The binder covered a surface near the C-terminal end of a bacterial sugar fermentation stimulation protein homolog. This surface was made of short strands, the loops around them and the edge of a helix, with nonpolar side chains lying among charged ones. The binder was a 73-residue minibinder with two helices joined by a long loop.

Target sequence: MKLSPALIEGKLLRRYKRFLADVALPGGEIMTIHCPNTGSMKNCWEENTPCWYSDSGNPKRKYRHTLEITTTPEGAKAGVNTGRANHLVEEAITSGVVVELQGYDALRREVKYGEENSRIDILLEGDAGACYVEVKNVTLAEGARGMFPDAVSTRGTKHLRELEKLAKSGVRAVLFYCVQHDQIATVEAAADIDPAYAEALTQALKSGVEVIAYRAKLDAEEICLIEPVPFLPAQ

Starting binder sequence: MSEESKRLVREIRELMVEARELVRENGVEPPTSLGRKPYVYVDPKDPESLRRLLEVYREYYREVRERVRRKRR

Co-folded model of the target and the binder:
């Protein structure tokens, strides 16, 4: 995704109330902006480090600016806008980067399915059938180990059970890790943080759910998925 | 998870750390095709599935090194 206008650099002072961040602007003024990440943001930001934010240009929004990229305690860039994840994955599929998800004629986003009013992030359709793709944003790292989730996620566990039902019925079901981090080299379930999620993922994989993970390039002008990373058993 | 499976997981991780560093340090375009099998269940109690995964990422690593070599010319 080419970013136009380019993201604006500032200094991240704090995150609070889960949806707010205070940023020092280049001239020293402090501005409160939207933080689009509802998780803990564990290990993905540090006070007084560079951050990059977008301007929606929409005067109707209470917070016109959105935190997009942070600097981690280890000096990595992390993309914290979980609202971009579906678009990054869609772009990576349609551009041919995600080779595992080629061969479909149509792509739809945010499609309702099942009996529980569930919504899949991406639905691929073609002559060979459908592929249901659930997208998760990954920013939690310990060194090169990327992990999901960064806090207990009952929604994430529910989504895994829904993917498992699809796979058991013979439908292709994919959990896609959108790794918005420039130093993660592998992905695993955060079993210490969310053991229920890790168990649900194990059962989903046994039932035929697939896991795909791609890592992003991140700068002020562009965020895009560029390379696969392996999904590994949790340690 | 068996000691062999733990060693295989570490080896894959170390390989991918090295590949990522080569890509960044040399400014090469990373390969996108070689690590692309759809993920199916990898049984941590059966090191054969991890050995197959390691071979996929060894091919990926070799392609990264080739791209670095070409750029350094």
């Amino acid at each position: 995704m080419k970013l136009s206008p380019a993201l604006i650099e500032g200094k991240l002072l704090r995150r609070y109330k889960r949806f707010l961040a205070d940023v020092a602007l280049p001239g020293g003024e402090i501005m409160t902006i939207h933080c689009p990440n509802t998780g803990s943001m564990k290990n993905c930001w540090e006070e007084n480090t560079p951050c990059w934010y977008s301007d929606s240009g929409n005067p109707k929004r209470k917070y016109r600016h959105t935190l997009e990229i942070t600097t981690t305690p280890e000096g990595a860039k992390a993309g914290v806008n979980t609202g971009r994840a579906n678009h990054l994955v869609e772009e990576a599929i349609t551009s041919g980067v995600v080779v595992e998800l080629q061969g479909y004629d149509a792509l739809r986003r945010e499609v309702k399915y099942g009996e529980e009013n569930s919504r899949i992030d991406i639905l691929l359709e073609g002559d060979a059938g459908a592929c249901y793709v659930e997208v998760k944003n990954v920013t939690l790292a310990e060194g090169a180990r990327g992990m999901f989730p960064d806090a207990v996620s009952t929604r994430g566990t529910k989504h895994l059970r829904e993917l498992e039902k699809l796979a058991k019925s013979g439908v292709r079901a994919v959990l896609f890790y959108c790794v918005q981090h420039d130093q993660i080299a592998t992905v695993e379930a955060a079993a210490d943080i969310d053991p229920a999620y890790a168990e649900a993922l194990t059962q989903a994989l046994k039932s035929g759910v697939e896991v795909i993970a791609y890592r992003a390039k991140l700068d002020a002008e562009e965020i895009c998925l560029i390379e696969p990373v392996p999904f590994l058993p949790a340690q | 998870m068996s000691e062999e499976s733990k060693r295989l997981v570490r080896e894959i991780r170390e390989l991918m750390v090295e590949a990522r560093e080569l890509v960044r340090e040399n400014g090469v375009e990373p390969p996108t095709s070689l690590g692309r099998k759809p993920y199916v269940y990898v049984d941590p109690k059966d090191p054969e599935s991890l050995r197959r995964l390691l071979e996929v990422y060894r091919e990926y690593y070799r392609e990264v090194r080739e791209r670095v070599r070409r750029k350094r010319r």

All structures and binding outcomes here were computational predictions, and none was measured. A script chose the mutations, and each candidate was built from and compared with the current lead, initially the starting design. Mutated positions always belong to the binder, and the residues they contacted belong to the target.

## Candidate 1: M16->G + T32->M

Binder M16, in the first helix, rested against target A185 and P230, while T32 in the loop touched target V97. The calculation strongly disfavored this pair, and no reliable bound arrangement emerged. Glycine removes a nonpolar side chain and tends to weaken helices, although the bulkier residue at 32 may also have contributed.

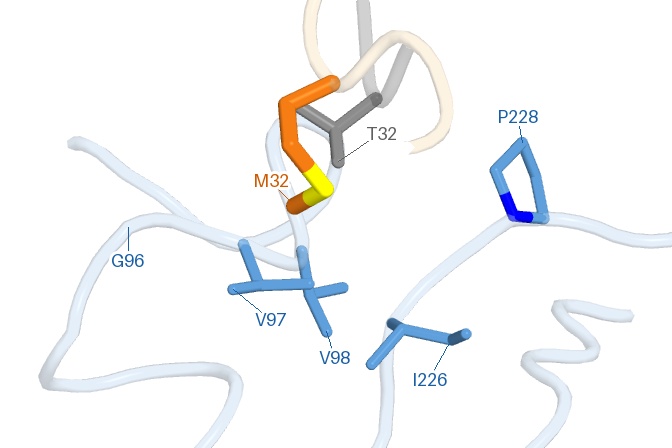
T32->M overlaid on the earlier pose near target V97, I226 and P228, with the old side chain gray, the new one orange and target residues blue. Throughout, dashed lines are the polar contacts of just the one model drawn; only those that persist from model to model count as bonds in the text.

## Candidate 2: M16->Y + R36->Y

Tyrosines replaced M16, which lay against target A185 and P230, and loop residue R36, which formed a salt bridge with target E100. This candidate was heavily disfavored and could not be placed with confidence. A rigid ring may have fitted poorly where flexible methionine had been, and tyrosine at 36 could not supply the positive charge.

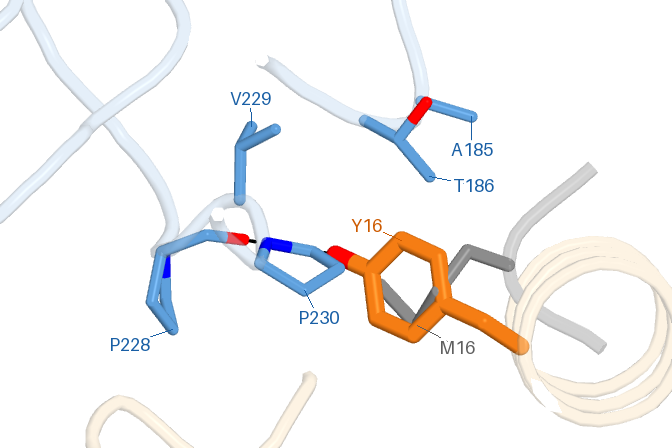
M16->Y beside target A185, T186 and P230.

## Candidate 3: I12->M + R20->L

Both mutations fell in the first helix, where I12 touched target P230 and L232, and R20 lay against target Q183 and hydrogen-bonded to its backbone. The calculation favored the candidate, which became the current lead.

M12 touched only L232. L20 gave up the hydrogen bond but nestled against Q183, A185 and R215, while binder M16 shifted from target A185 to T186. Leucine plausibly covered this patch better and avoided placing a positive charge near R215, but the two mutations shared the credit.

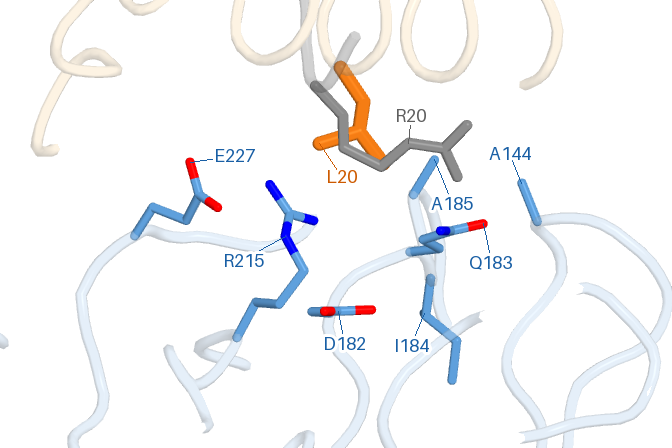
R20->L among target Q183, A185 and R215.

## Candidate 4: P38->V + Y41->E

In the binder's loop, P38 sat against target E100, E210 and I212, and Y41 against target L205 and K206. The pair was strongly disfavored, with no dependable model of the complex. Glutamate could in principle pair with K206 but would cover L205 poorly, and losing proline may have loosened the loop.

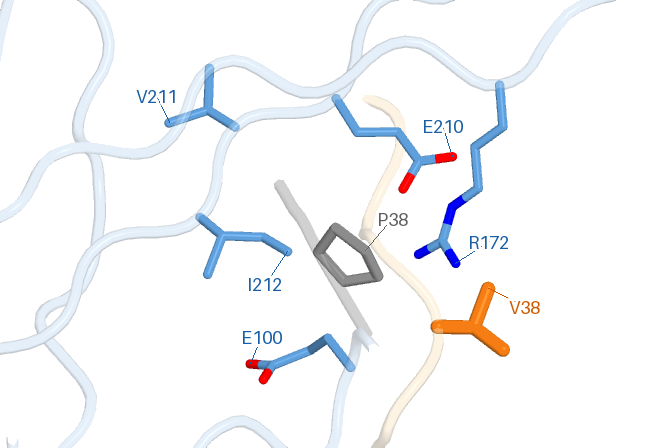
P38->V overlaid on the earlier pose near target E100, E210 and I212.

## Candidate 5: V23->L + Y39->S

V23, in the first helix, had no lasting contact with the target. Loop residue Y39 touched target L205, V211 and F231 and made a backbone-to-backbone hydrogen bond with V211. The calculation disfavored the candidate by a wide margin.

L23 stayed off the interface. S39 touched and hydrogen-bonded to target E210, but the tyrosine's contacts and the backbone bond were gone. A small polar group probably could not replace a ring lying across nonpolar side chains.

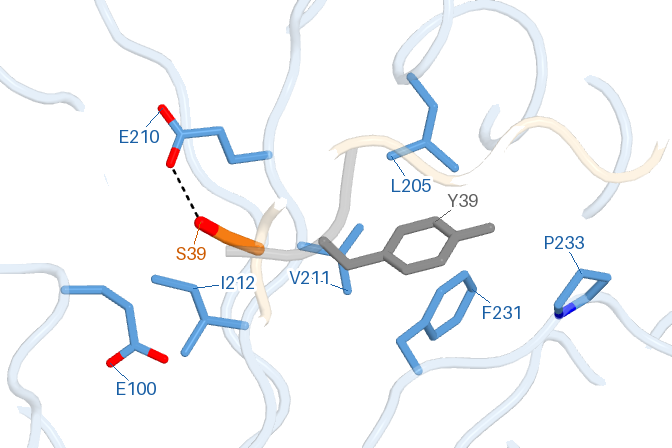
Y39->S near target L205, E210, V211 and F231.

## Candidate 6: L34->Y + Y41->R

Loop residue L34 lay against target P228 and P230, and Y41 against target L205 and K206. These mutations were sharply disfavored, and the binder's placement was uncertain. Tyrosine may have been too large beside the prolines, or arginine may have been repelled by K206.

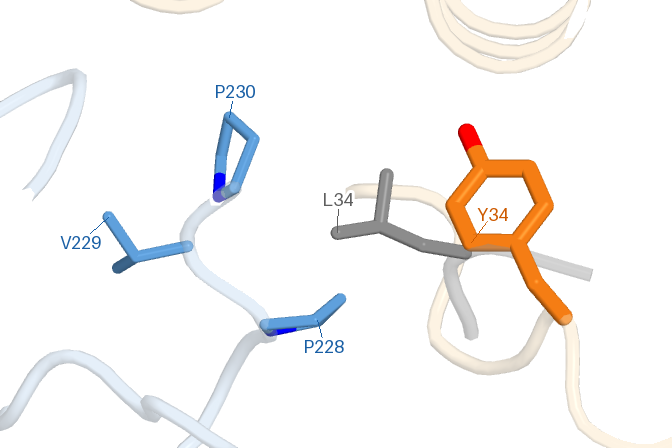
L34->Y overlaid on the earlier pose beside target P228, V229 and P230.

## Candidate 7: R36->Y + P38->V

In the current lead, R36 only grazed target V99 and E100, whereas P38 sat against target E100, E210 and I212. The calculation strongly disfavored the combination. Neither new residue kept a consistent contact, and binder M16, L20 and P30 also lost contacts. Proline restricts backbone rotation, so its removal may have altered how the loop met the target.

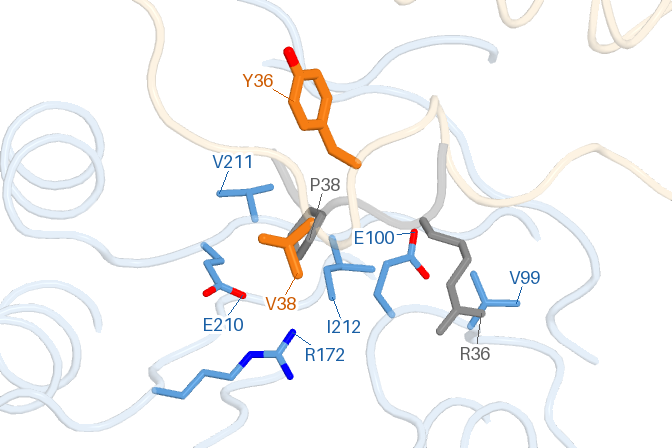
R36->Y + P38->V near target V99, E100, E210 and I212.

## Candidate 8: M1->V + L54->F

The binder's first residue, M1, touched target Q235, and L54 in the second helix had no regular target contact. This pair was favored by the calculation and carried forward as the current lead.

V1 only brushed Q235, and F54 remained away from the target, so the contacts did not explain the gain. Phenylalanine might have improved packing within the binder, but that is conjecture.

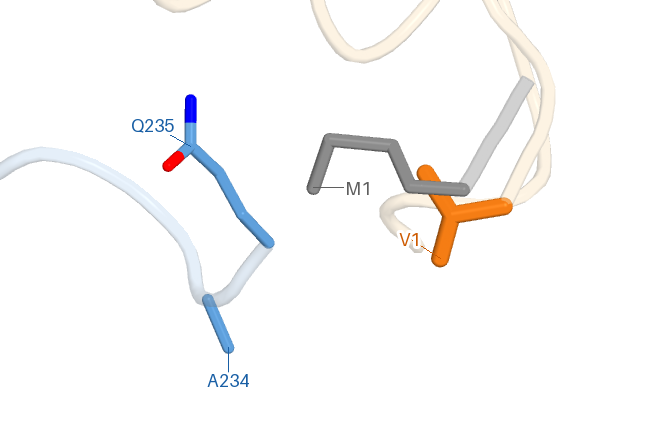
M1->V beside target A234 and Q235.

## Candidate 9: R36->Y + Y57->F

R36 by now had no persistent target contact. Y57, in the second helix, lay against target P230 and hydrogen-bonded to the backbone of target F231. The candidate was heavily disfavored.

Y36 stayed clear of the target. F57 touched P230 and L232 but lacked the hydroxyl for the hydrogen bond, and binder L34, P38 and Y39 each lost contact area. The hydroxyl may have helped position the binder, though an effect of Y36 could not be excluded.

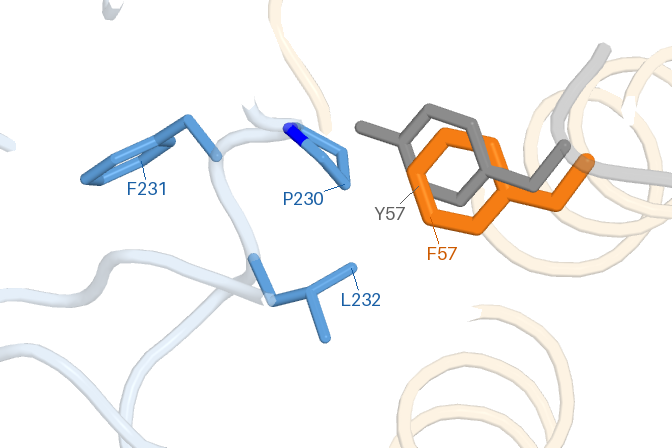
Y57->F beside target P230, F231 and L232.

## Candidate 10: P38->F + L53->I

P38 contacted target E100, E210 and I212, and L53 in the second helix touched target P233. The calculation came out strongly against this pair.

F38 lay on target P228 and P230 instead, while binder L34 lost its hold on P228, V229 and P230. I53 no longer reached P233. The ring appeared to have taken the leucine's place while leaving the proline's site behind.

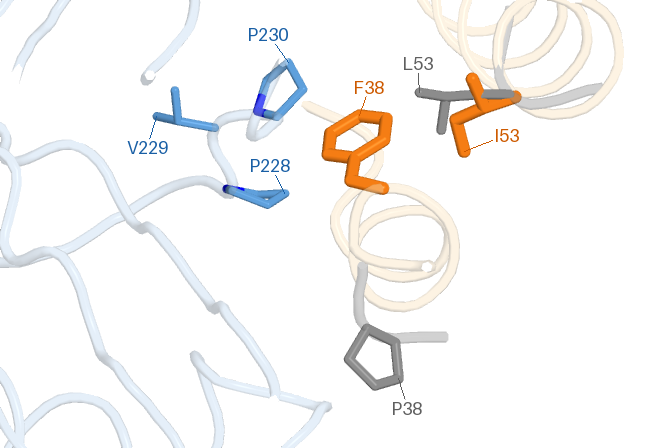
P38->F + L53->I near target P228, V229 and P230, with the old binder overlaid on the new pose.

## Candidate 11: L20->Y + L34->A

L20 rested on target Q183, A185 and R215, and L34 on target P228, V229 and P230. This candidate was disfavored by a large margin.

Y20 kept the leucine's partners and added a hydrogen bond to the backbone of target D182, and binder R36 gained hydrogen bonds to target Y214 and the V97 backbone. A34, however, fell short of the target. The new polar bonds probably did not make up for the lost nonpolar packing.

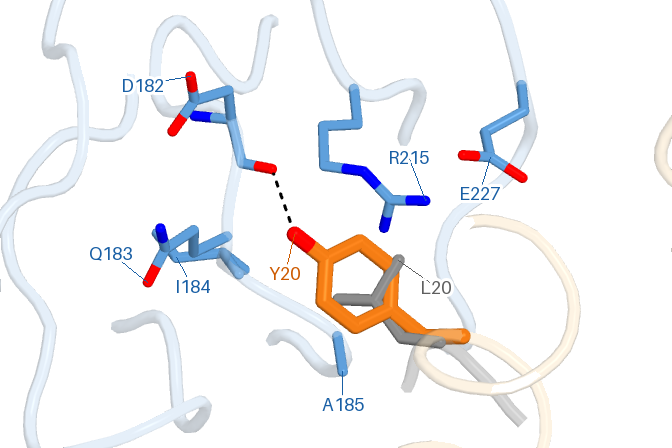
L20->Y among target D182, Q183, A185 and R215.

## Candidate 12: V1->M + P38->V

V1, which skimmed target Q235, reverted to methionine, and valine replaced P38, which lay against target E100, E210 and I212. The calculation sharply disfavored the result.

M1 only grazed target A234 and Q235. V38 made no lasting contact, and neighboring Y39 lost target L205 and F231. Since methionine at position 1 had been present in earlier leads, a disturbed loop was the likelier cause.

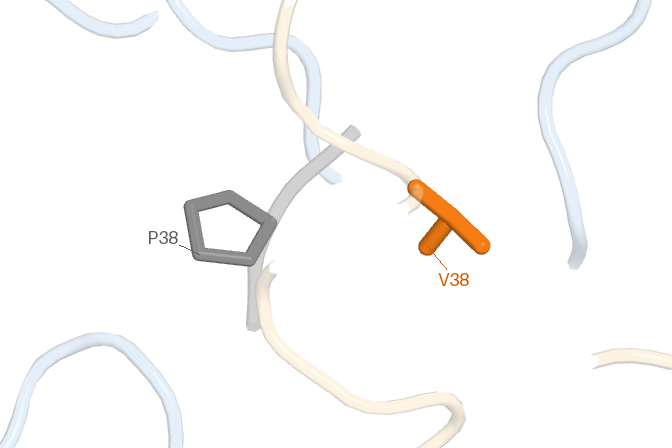
P38->V with the old binder overlaid on the new pose and no target residue near enough to be drawn.

## Candidate 13: M16->A + T32->G

M16 touched target T186 and P230, while T32 lightly brushed target V97, V99, Y214 and P228. Together these mutations were strongly disfavored.

A16 reached only target A185, G32 just skimmed P228, and binder L34 came away from target P228, V229 and P230. Alanine suits a helix but was probably too short here, and glycine may have made the loop too flexible.

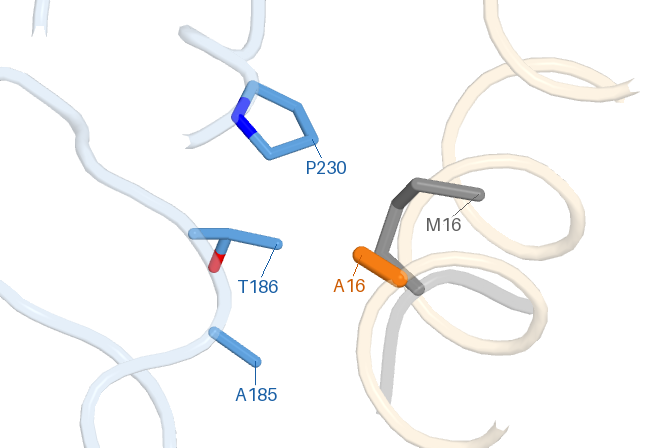
M16->A near target A185, T186 and P230.

## Candidate 14: P38->V + Y57->F

P38 sat against target E100, E210 and I212, and Y57 touched target P230 and hydrogen-bonded to the F231 backbone. The calculation heavily disfavored the pair.

V38 merely grazed F231, F57 lay against P230 and L232 without the hydrogen bond, and binder Y39 and L53 both lost target P233. Each mutation removed a possible means of positioning the binder, and their effects could not be separated.

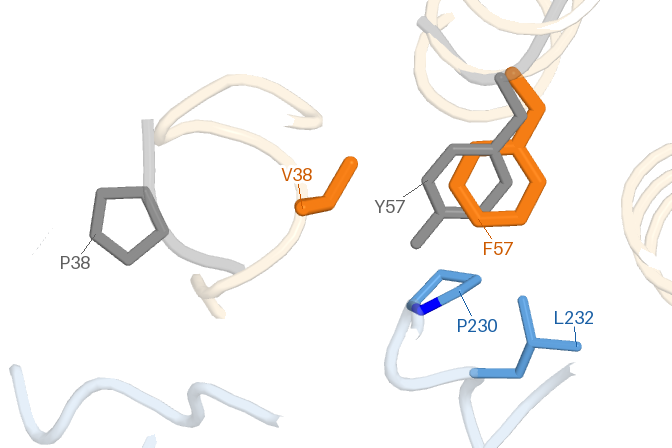
P38->V + Y57->F near target P230 and L232, with the old binder overlaid on the new pose.

## Candidate 15: M12->I + K37->A

M12 made only slight contact with target L232, as did loop residue K37 with target E100. This candidate was strongly disfavored.

I12 regained P230 and L232, A37 had no regular partner, and the binder shifted, with L20 losing target A185. Branched isoleucine may have seated the helix differently, or lysine may have supplied a useful attraction to E100.

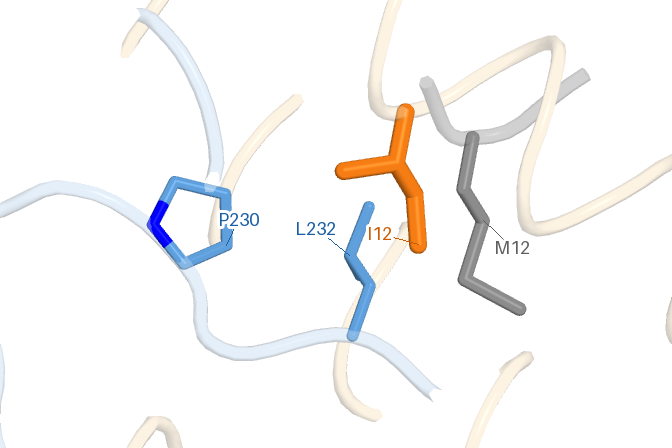
M12->I beside target P230 and L232.

## Candidate 16: V9->L + Y41->F

V9, in the first helix, touched target L232 and Q235, and Y41 lay against target L205 and K206. Although both mutations were conservative, the calculation strongly disfavored them and gave no trustworthy bound structure. Leucine may have crowded the target's tail, or the tyrosine hydroxyl may have mattered in a way the contacts did not reveal.

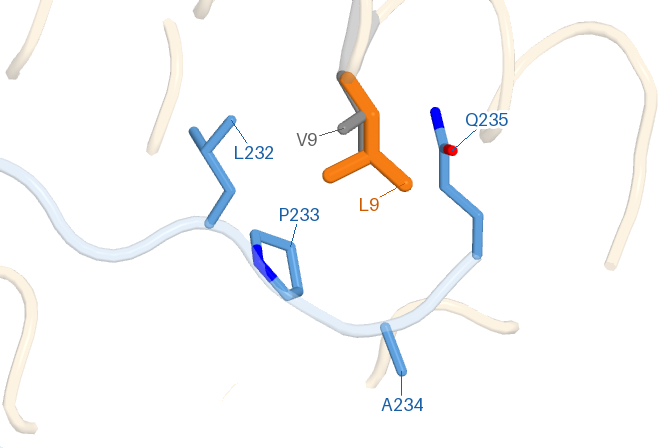
V9->L overlaid on the earlier pose near target L232, P233 and Q235.

## The resulting design

Candidate 8 was the best overall, carrying M1->V + I12->M + R20->L + L54->F. The calculation strongly favored it over the starting design and modelled its interface with confidence.

Final binder sequence: VSEESKRLVREMRELMVEALELVRENGVEPPTSLGRKPYVYVDPKDPESLRRLFEVYREYYREVRERVRRKRR

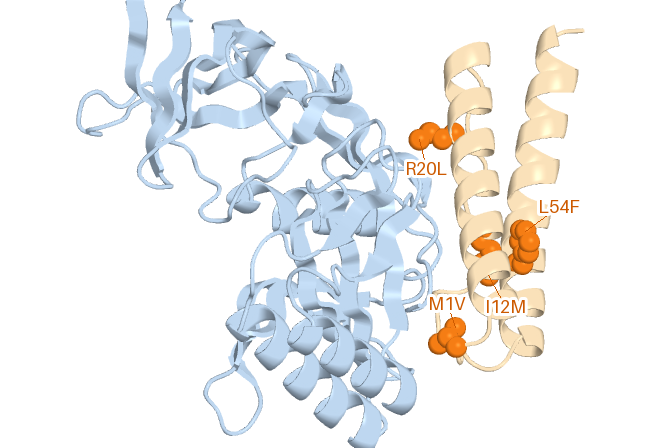
The final complex, with the target pale blue, the binder pale orange and side chains that differ from the start as orange spheres.

## What this target wants from a binder

The predictions favored nonpolar cover along target P228 to P233, supplied by binder V9, M16, L34, L50, L53 and Y57, with Y57 also hydrogen-bonding to the F231 backbone. In the first helix they favored methionine at 16 and the pairing of M12 with L20, the leucine lying against target Q183, A185 and R215. Binder R13 kept a salt bridge with target E188 but was never varied.

In the loop, the predictions favored leucine at 34, proline at 38 against target E100, E210 and I212, and tyrosines at 39 and 41 around target L205, with the backbone of Y39 bonded to target V211.

Because mutations always came in pairs, single-position preferences remain inferences. On that basis, the predictions argued against shrinking 16, 34 or 39, putting rings at 16, 34 or 38, replacing P38, placing a charge at 41, and removing the hydroxyl at 41 or 57. New hydrogen bonds did not rescue candidates that had given up nonpolar contacts.